The target was translation initiation factor IF-1 from Alphaproteobacteria: MAKTEPIIVTGEVIKVLPKETKFKVKLSDSEHIITAYISGKIRMHHIKIIRGDKVDVEMTPYDLNMGRITHRHK

The starting binder was a nanobody: QVQLVESGGALVQPGGSLRLSCAASGFTVSFVYERWYRQAPGKEREWVAGINTITGKTSYEDSVKGRFTISRDDARNTVYLQMNSLKPEDTAVYYCAKMKITSSNRLKDYWGQGTQVTVSS

Modelled complex:
Amino acid sequence: MAKTEPIIVTGEVIKVLPKETKFKVKLSDSEHIITAYISGKIRMHHIKIIRGDKVDVEMTPYDLNMGRITHRHK
Amino acid sequence: QVQLVESGGALVQPGGSLRLSCAASGFTVSFVYERWYRQAPGKEREWVAGINTITGKTSYEDSVKGRFTISRDDARNTVYLQMNSLKPEDTAVYYCAKMKITSSNRLKDYWGQGTQVTVSS
């Protein structure tokens, strides 16, 4: 029915949730705010995500309120 | 080409109900996420409710949960907001937003012009 290809969007971290495993991210292409978690790659490279960081987020059309942070921009 | 038109805003007494509508006109476009926002005078626009058009899953801002219901009519490409137990703090311009996935797998929002809801005590 719908395509299963991941959606890649850019956003800004507006809030770091407790335990620093989840984040509120405001998407750059909309005023939409999602809850995002870090990818294994981010964890493996010990990249710390803080408020104000620009990030890439992977999402699916089946849950547009959740996403996975795959990259932190400088 | 795509135009979103909100309707149904009115002046209503506290405790009353209203149903807002937002129809997409022009060319038929498949939207994946449809939402309502509101903006009271002097405040920033805030999210109110959303519906995923693929799964039908709905979500609500805490202060409206249990009072507002978002729904849609697929045949009319129209999203609704049923607002019950209205309070003066619900007074705002209500905006409809509809999101599509572009051919480059990005998200694009379309916005309506807003409809005024006034709840006077």

The site combined hydrophobic strand residues (target I7 and V9) with a polar loop (target D29 to H32) and a loop of mixed character (target P61 to N65). Numbering is sequential along each chain, with no antibody scheme, and residues belong to the binder unless assigned to the target. All structures and binding effects were computed rather than measured, and may be mistaken.

## Mutant 1

V32->I + T55->I + S59->G + R106->K was predicted to hurt binding relative to the starting design, the first reference. V32 had rested against target L64 and T55 against target Y62, while R106 paired with target D29. The mutant could not be placed reliably on the target, so the cause remained unclear.

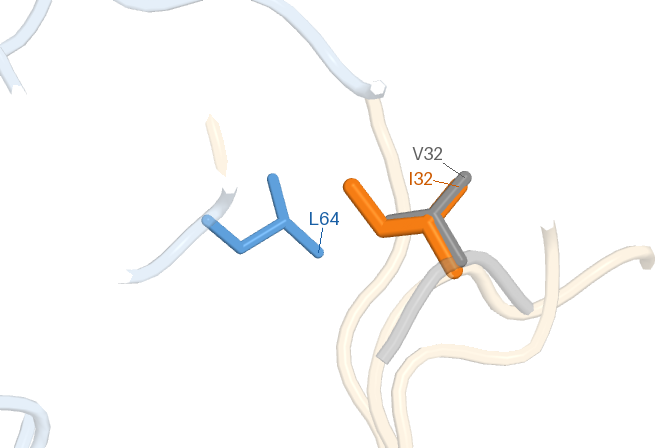
V32->I beside target L64, with the old side chain gray, the new one orange and the target blue. These views use one predicted model apiece and draw its polar contacts as dashes; some don't hold up in repeat predictions, and the text doesn't count them.

## Mutant 2

Y33->T + I54->Y + R106->V + L107->W looked like a large step backward in the predictions. Threonine may have been too short to replace the Y33 ring against target H32, L64 and N65, and tryptophan too bulky to replace L107 against target I7 and V9. No dependable model emerged to check either idea.

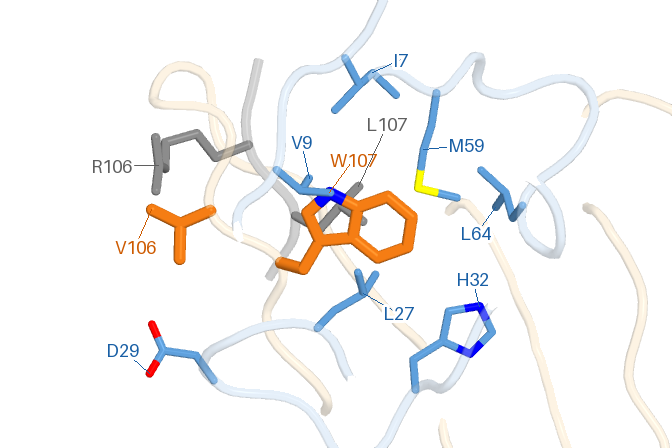
L107->W and R106->V near target I7, V9, L27 and D29.

## Mutant 3

With N52->M + I54->M + R106->H + L107->H, predicted binding dropped sharply. The replacements removed the amide that bonded to the backbone of target P61 and made the hydrophobic position 107 more polar. Either could have mattered, but the binding geometry was uncertain.

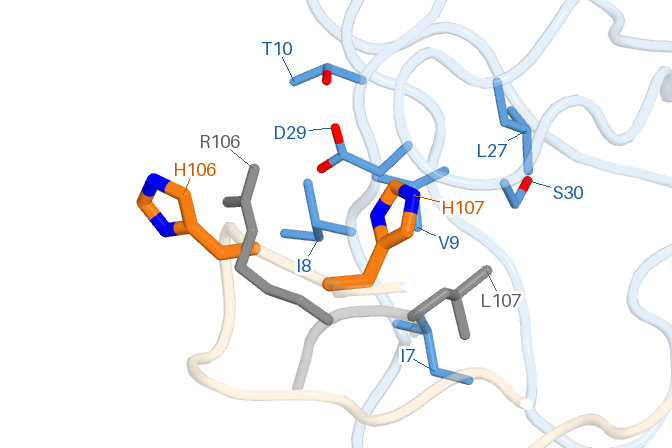
L107->H and R106->H near target I7, V9 and D29.

## Mutant 4

After K100->H, the complex was expected to form about as readily as before. Neither side chain at this CDR3 position kept a stable contact with the target, which probably explained the indifference. Lysine was retained.

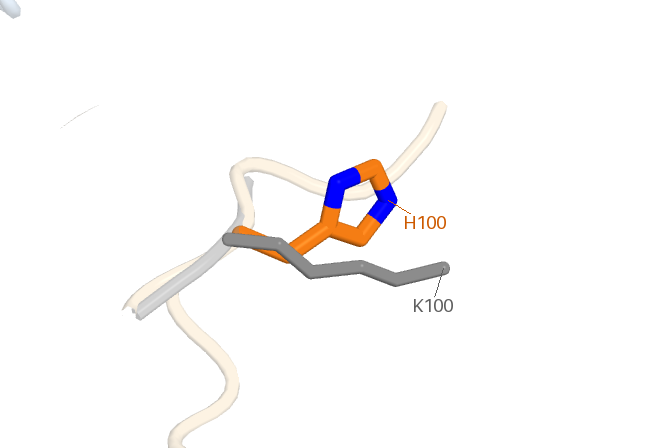
K100->H, with no target residue near enough to be shown.

## Mutant 5

Incorporating S59->L left predicted affinity essentially unaltered. Leucine in CDR2 lay against target N65, which serine had only grazed. Elsewhere, N105 moved its hydrogen bond from target P6 to target I8, and D109 lost contact with target S30. Gains and losses may have cancelled, and the reference stood.

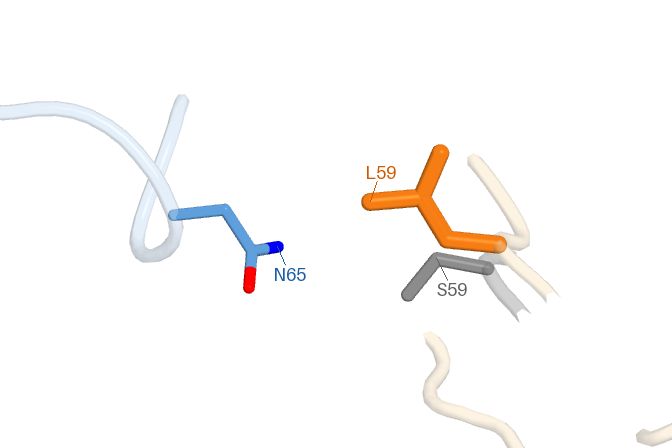
S59->L beside target N65.

## Mutant 6

Judged against the reference, R106->Q conferred no clear change in computed binding and was not kept. The salt bridge from CDR3 to target D29 disappeared, and glutamine merely brushed target I8. That charge pair apparently contributed little, as is common where water competes for the charges.

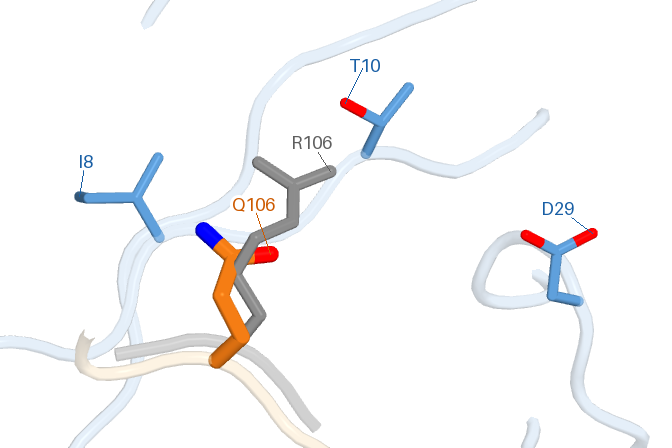
R106->Q with target I8, T10 and D29.

## Mutant 7

On evaluation, D109->E helped predicted binding, and this mutant became the reference. Aspartate in CDR3 had simply leaned on target S30. Glutamate kept that contact and hydrogen-bonded to both target S30 and the backbone of target E31. Since the charge was unchanged, the extra reach probably mattered. R35 and Y37 also settled against target H32 and E31, respectively, and N105 traded its bond to target P6 for a main-chain bond with target I8.

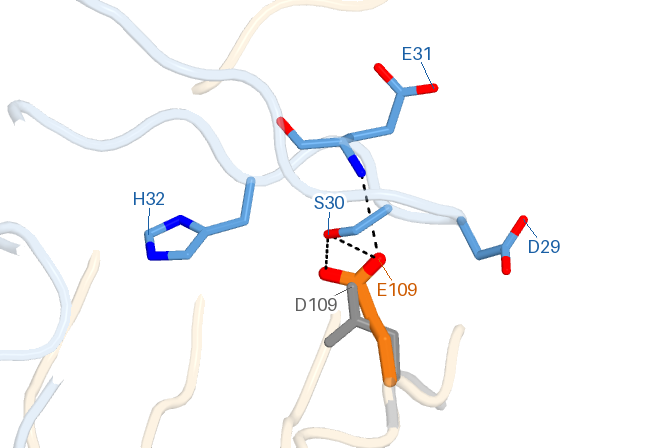
D109->E beside target D29, S30, E31 and H32.

## Mutant 8

The N52->Q mutant looked like an improvement in the model and was carried forward. Asparagine in CDR2 had bonded to the backbone of target P61. Glutamine instead bonded to the backbone of target L64 and packed against that residue, while Y33 gained packing against target N65. The longer amide seemed better suited to a loop offering both backbone partners and nonpolar surface.

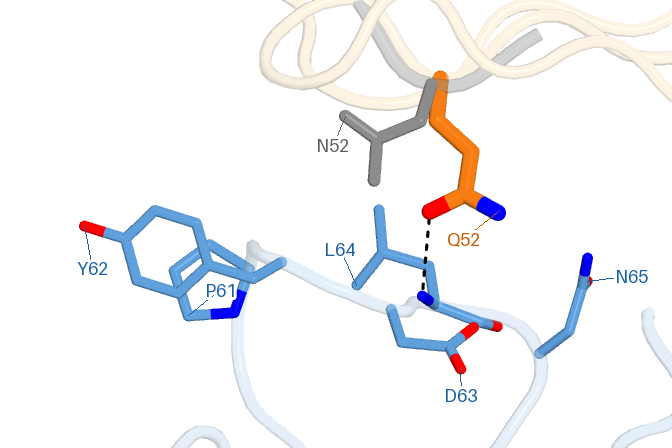
N52->Q against the target loop from P61 to N65.

## Mutant 9

Given Y33->T + I54->P + T55->I + N105->E, computed binding fell steeply. No trustworthy complex was obtained, leaving several possible causes. The Y33 ring was gone, proline could have distorted CDR2 beside target P61 and Y62, and glutamate put a negative charge where N105 had touched the acidic target E5.

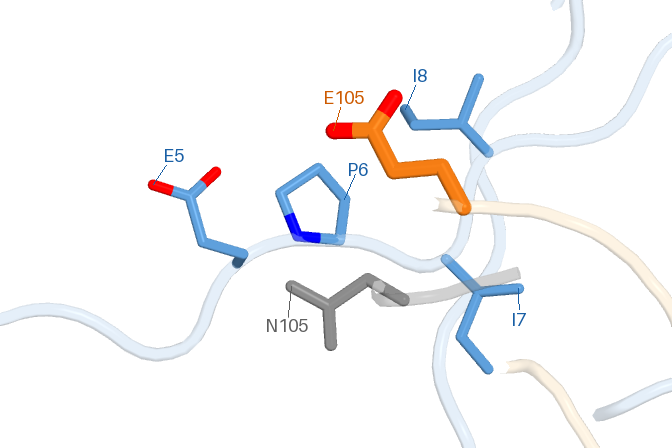
N105->E, laid onto the earlier design's pose, near target E5, P6, I7 and I8.

## Mutant 10

With R35->K + K57->R + S59->D + K100->V, the complex was predicted to form more readily, and all four replacements entered the reference. R57 formed a salt bridge with target D63, where lysine had made no lasting contact, and D59 hydrogen-bonded to target N65. K35 preserved the bond to target H32 without arginine's packing, while position 100 remained unengaged.

Q52 additionally bonded to and packed against target D63, and Y37 bonded to the backbone of target E31. This wider polar network plausibly explained the gain, although no single replacement could be credited.

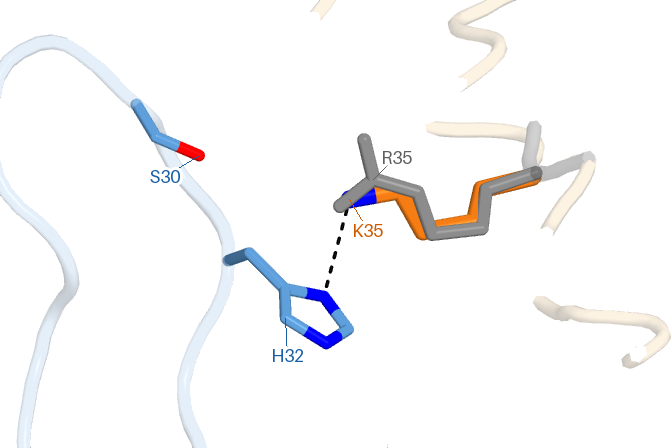
R35->K near target S30 and H32.

## Mutant 11

Incorporating K35->S + Q52->F + D59->H + M99->Q greatly reduced predicted affinity. The old side chains at 35, 52 and 59 had hydrogen-bonded to target H32, D63, L64 and N65, and M99 had lain against target H32. Disturbing contacts with both loops was a likely cause, though the mutant's placement was unresolved.

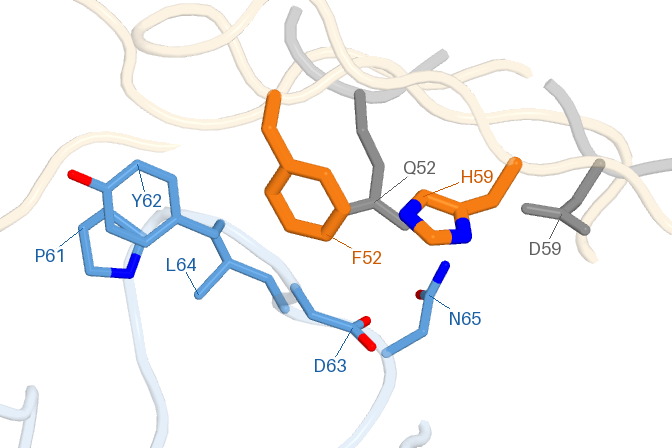
Q52->F and D59->H beside target P61 to N65.

## Mutant 12

Relative to the reference, V32->I + K35->R + Q52->N + E109->D conferred much weaker modelled binding. N52 returned to the backbone of target P61, giving up target D63 and L64, and D109 held target S30 but no longer reached target E31. R35 scarcely met target H32, whereas I32 still contacted target L64. The loss agreed with the earlier benefits of longer side chains at 52 and 109, without isolating either.

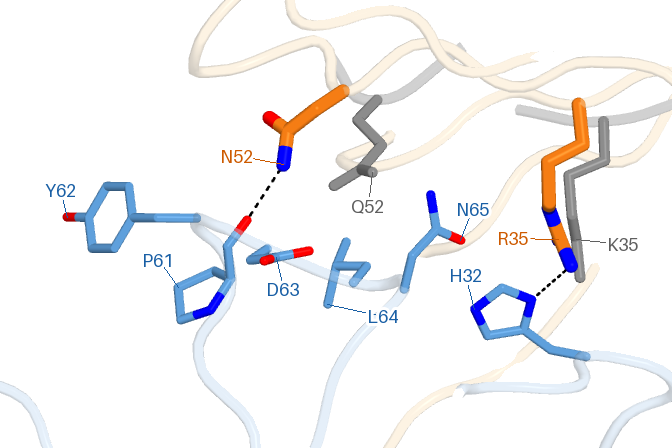
Q52->N and K35->R with target H32 and P61 to N65.

## Mutant 13

Evaluated alone, Y33->Q hurt predicted binding. Tyrosine in CDR1 had spanned two loops, touching target H32, L64 and N65 and hydrogen-bonding to the last. Glutamine retained only the contact with target H32, suggesting that a flexible amide could not stand in for the broad ring and its hydroxyl.

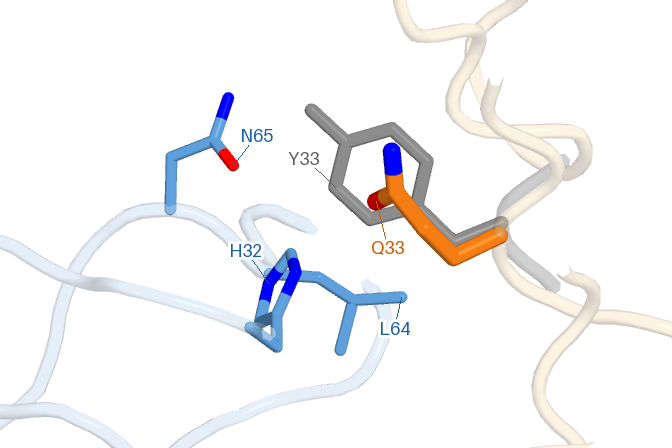
Y33->Q among target H32, L64 and N65.

## Mutant 14

K35->R + T55->L + D59->E + N105->D appeared to be a setback for computed binding. E59 lost the hydrogen bond to target N65, and D105 kept its main-chain bond but brought like charge close to target E5. The bonds from Y37 to target E31 and Q52 to target D63 also vanished. Because R35 and L55 kept their partners, the two acidic replacements seemed the likelier causes.

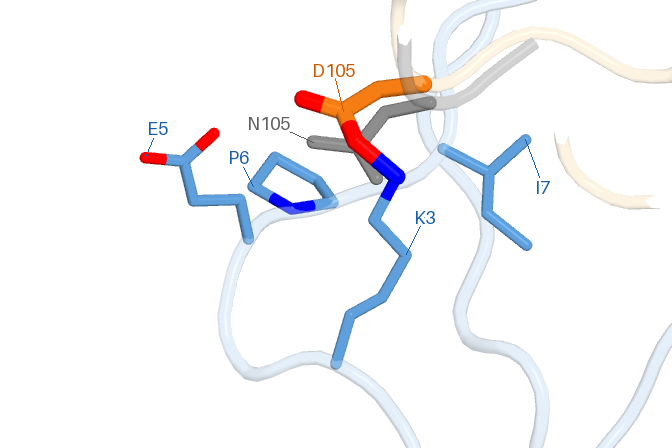
N105->D near target K3, E5, P6 and I7.

## Mutant 15

Predicted binding declined greatly with V32->G + I54->T + M99->I + L107->M. The smaller G32 and T54 hardly reached target L64 and Y62, respectively. M107 left target I7 and V9 for target L27 while still touching target M59, and I99 stayed against target H32. New contacts from F31 to target P61 and Y62 apparently could not offset the lost hydrophobic packing.

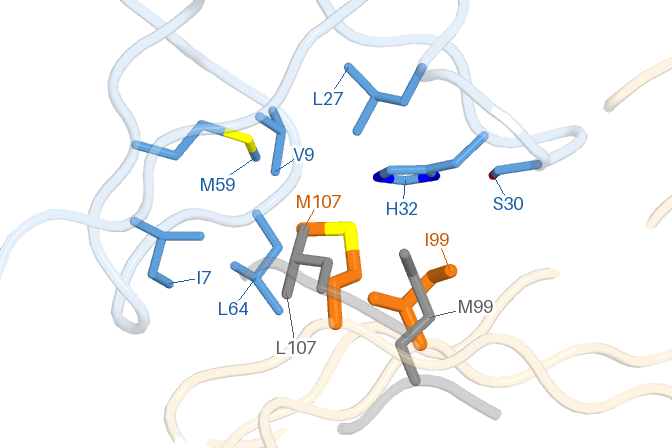
L107->M and M99->I near target I7, V9, L27, H32 and M59.

## Mutant 16

After D59->P, the complex was expected to form less readily. Proline has no side-chain group to hydrogen-bond with target N65, and Q52 also lost its hold on target D63. Aspartate may therefore have supported neighbouring contacts, although proline's backbone constraint could also have been responsible.

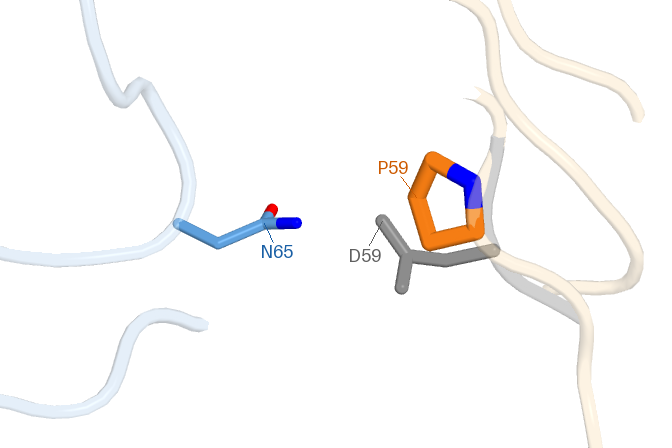
D59->P beside target N65.

## Mutant 17

Introducing I101->F lowered predicted affinity by a large margin. Isoleucine in CDR3 had touched target I7, and phenylalanine reached target V9 and L64 as well. However, L107 shifted from target I7 and V9 to target L27, and Q52 lost its bond to target D63. The larger ring seemed to gain contacts by crowding out a well-placed neighbour.

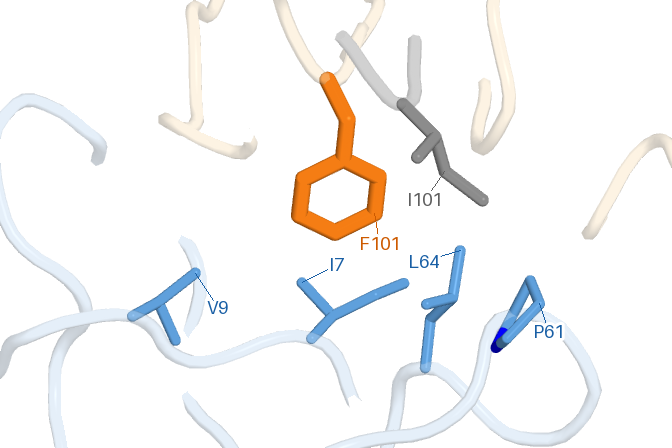
I101->F among target I7, V9, P61 and L64.

## Mutant 18

Compared with the reference, R106->P conferred diminished predicted binding. By this stage arginine only skimmed target I7 to T10. Proline packed against target I7, but the adjacent N105 lost its main-chain bond with target I8, perhaps because proline restricted the shape of CDR3.

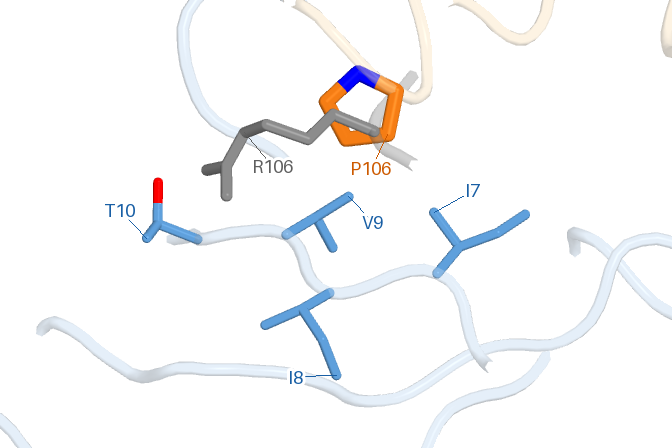
R106->P along target I7, I8, V9 and T10.

## What the predictions favored

The best design was mutant 10, which carried R35->K + N52->Q + K57->R + S59->D + K100->V + D109->E relative to the start. It was predicted to bind far better than the starting nanobody, with moderate confidence in the modelled interface.

Its sequence was: QVQLVESGGALVQPGGSLRLSCAASGFTVSFVYEKWYRQAPGKEREWVAGIQTITGRTDYEDSVKGRFTISRDDARNTVYLQMNSLKPEDTAVYYCAKMVITSSNRLKEYWGQGTQVTVSS

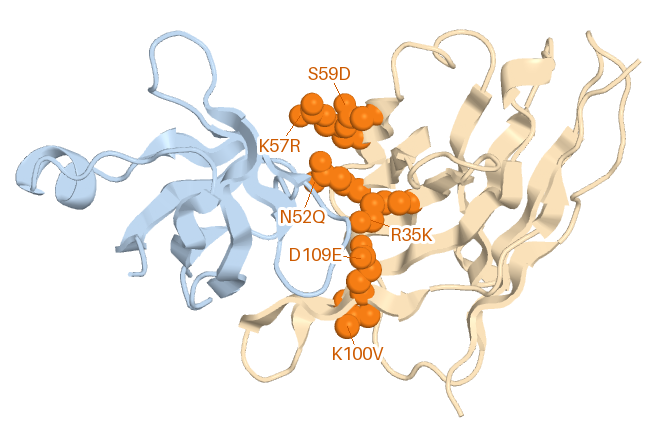
The final complex, with the target pale blue, the binder pale orange and the side chains that differ from the start as orange spheres.

The predictions favored polar side chains long enough to reach the backbone of the target's loops. The clearest cases, each tested alone, were E109 at target S30 and E31, and Q52 at target L64. Tyrosine was preferred at 33, where it bridged the two loops. K35, R57 and D59 offered polar partners to target H32, D63 and N65, respectively, although their benefit was seen only as part of a group.

Around this network, the favored design used moderately sized side chains for packing: I101 and L107 on the strand bearing target I7 and V9, V32 on target L64, I54 and T55 around target Y62, and M99 on target H32. Framework Y37 and W111 lay against target E31.

The predictions argued against phenylalanine at 101, glutamine at 33 and proline at 59 or 106. Combined replacements also cautioned against shrinking the hydrophobic contacts or placing an acid near target E5. Position 100 and the original salt bridge from R106 appeared to matter little.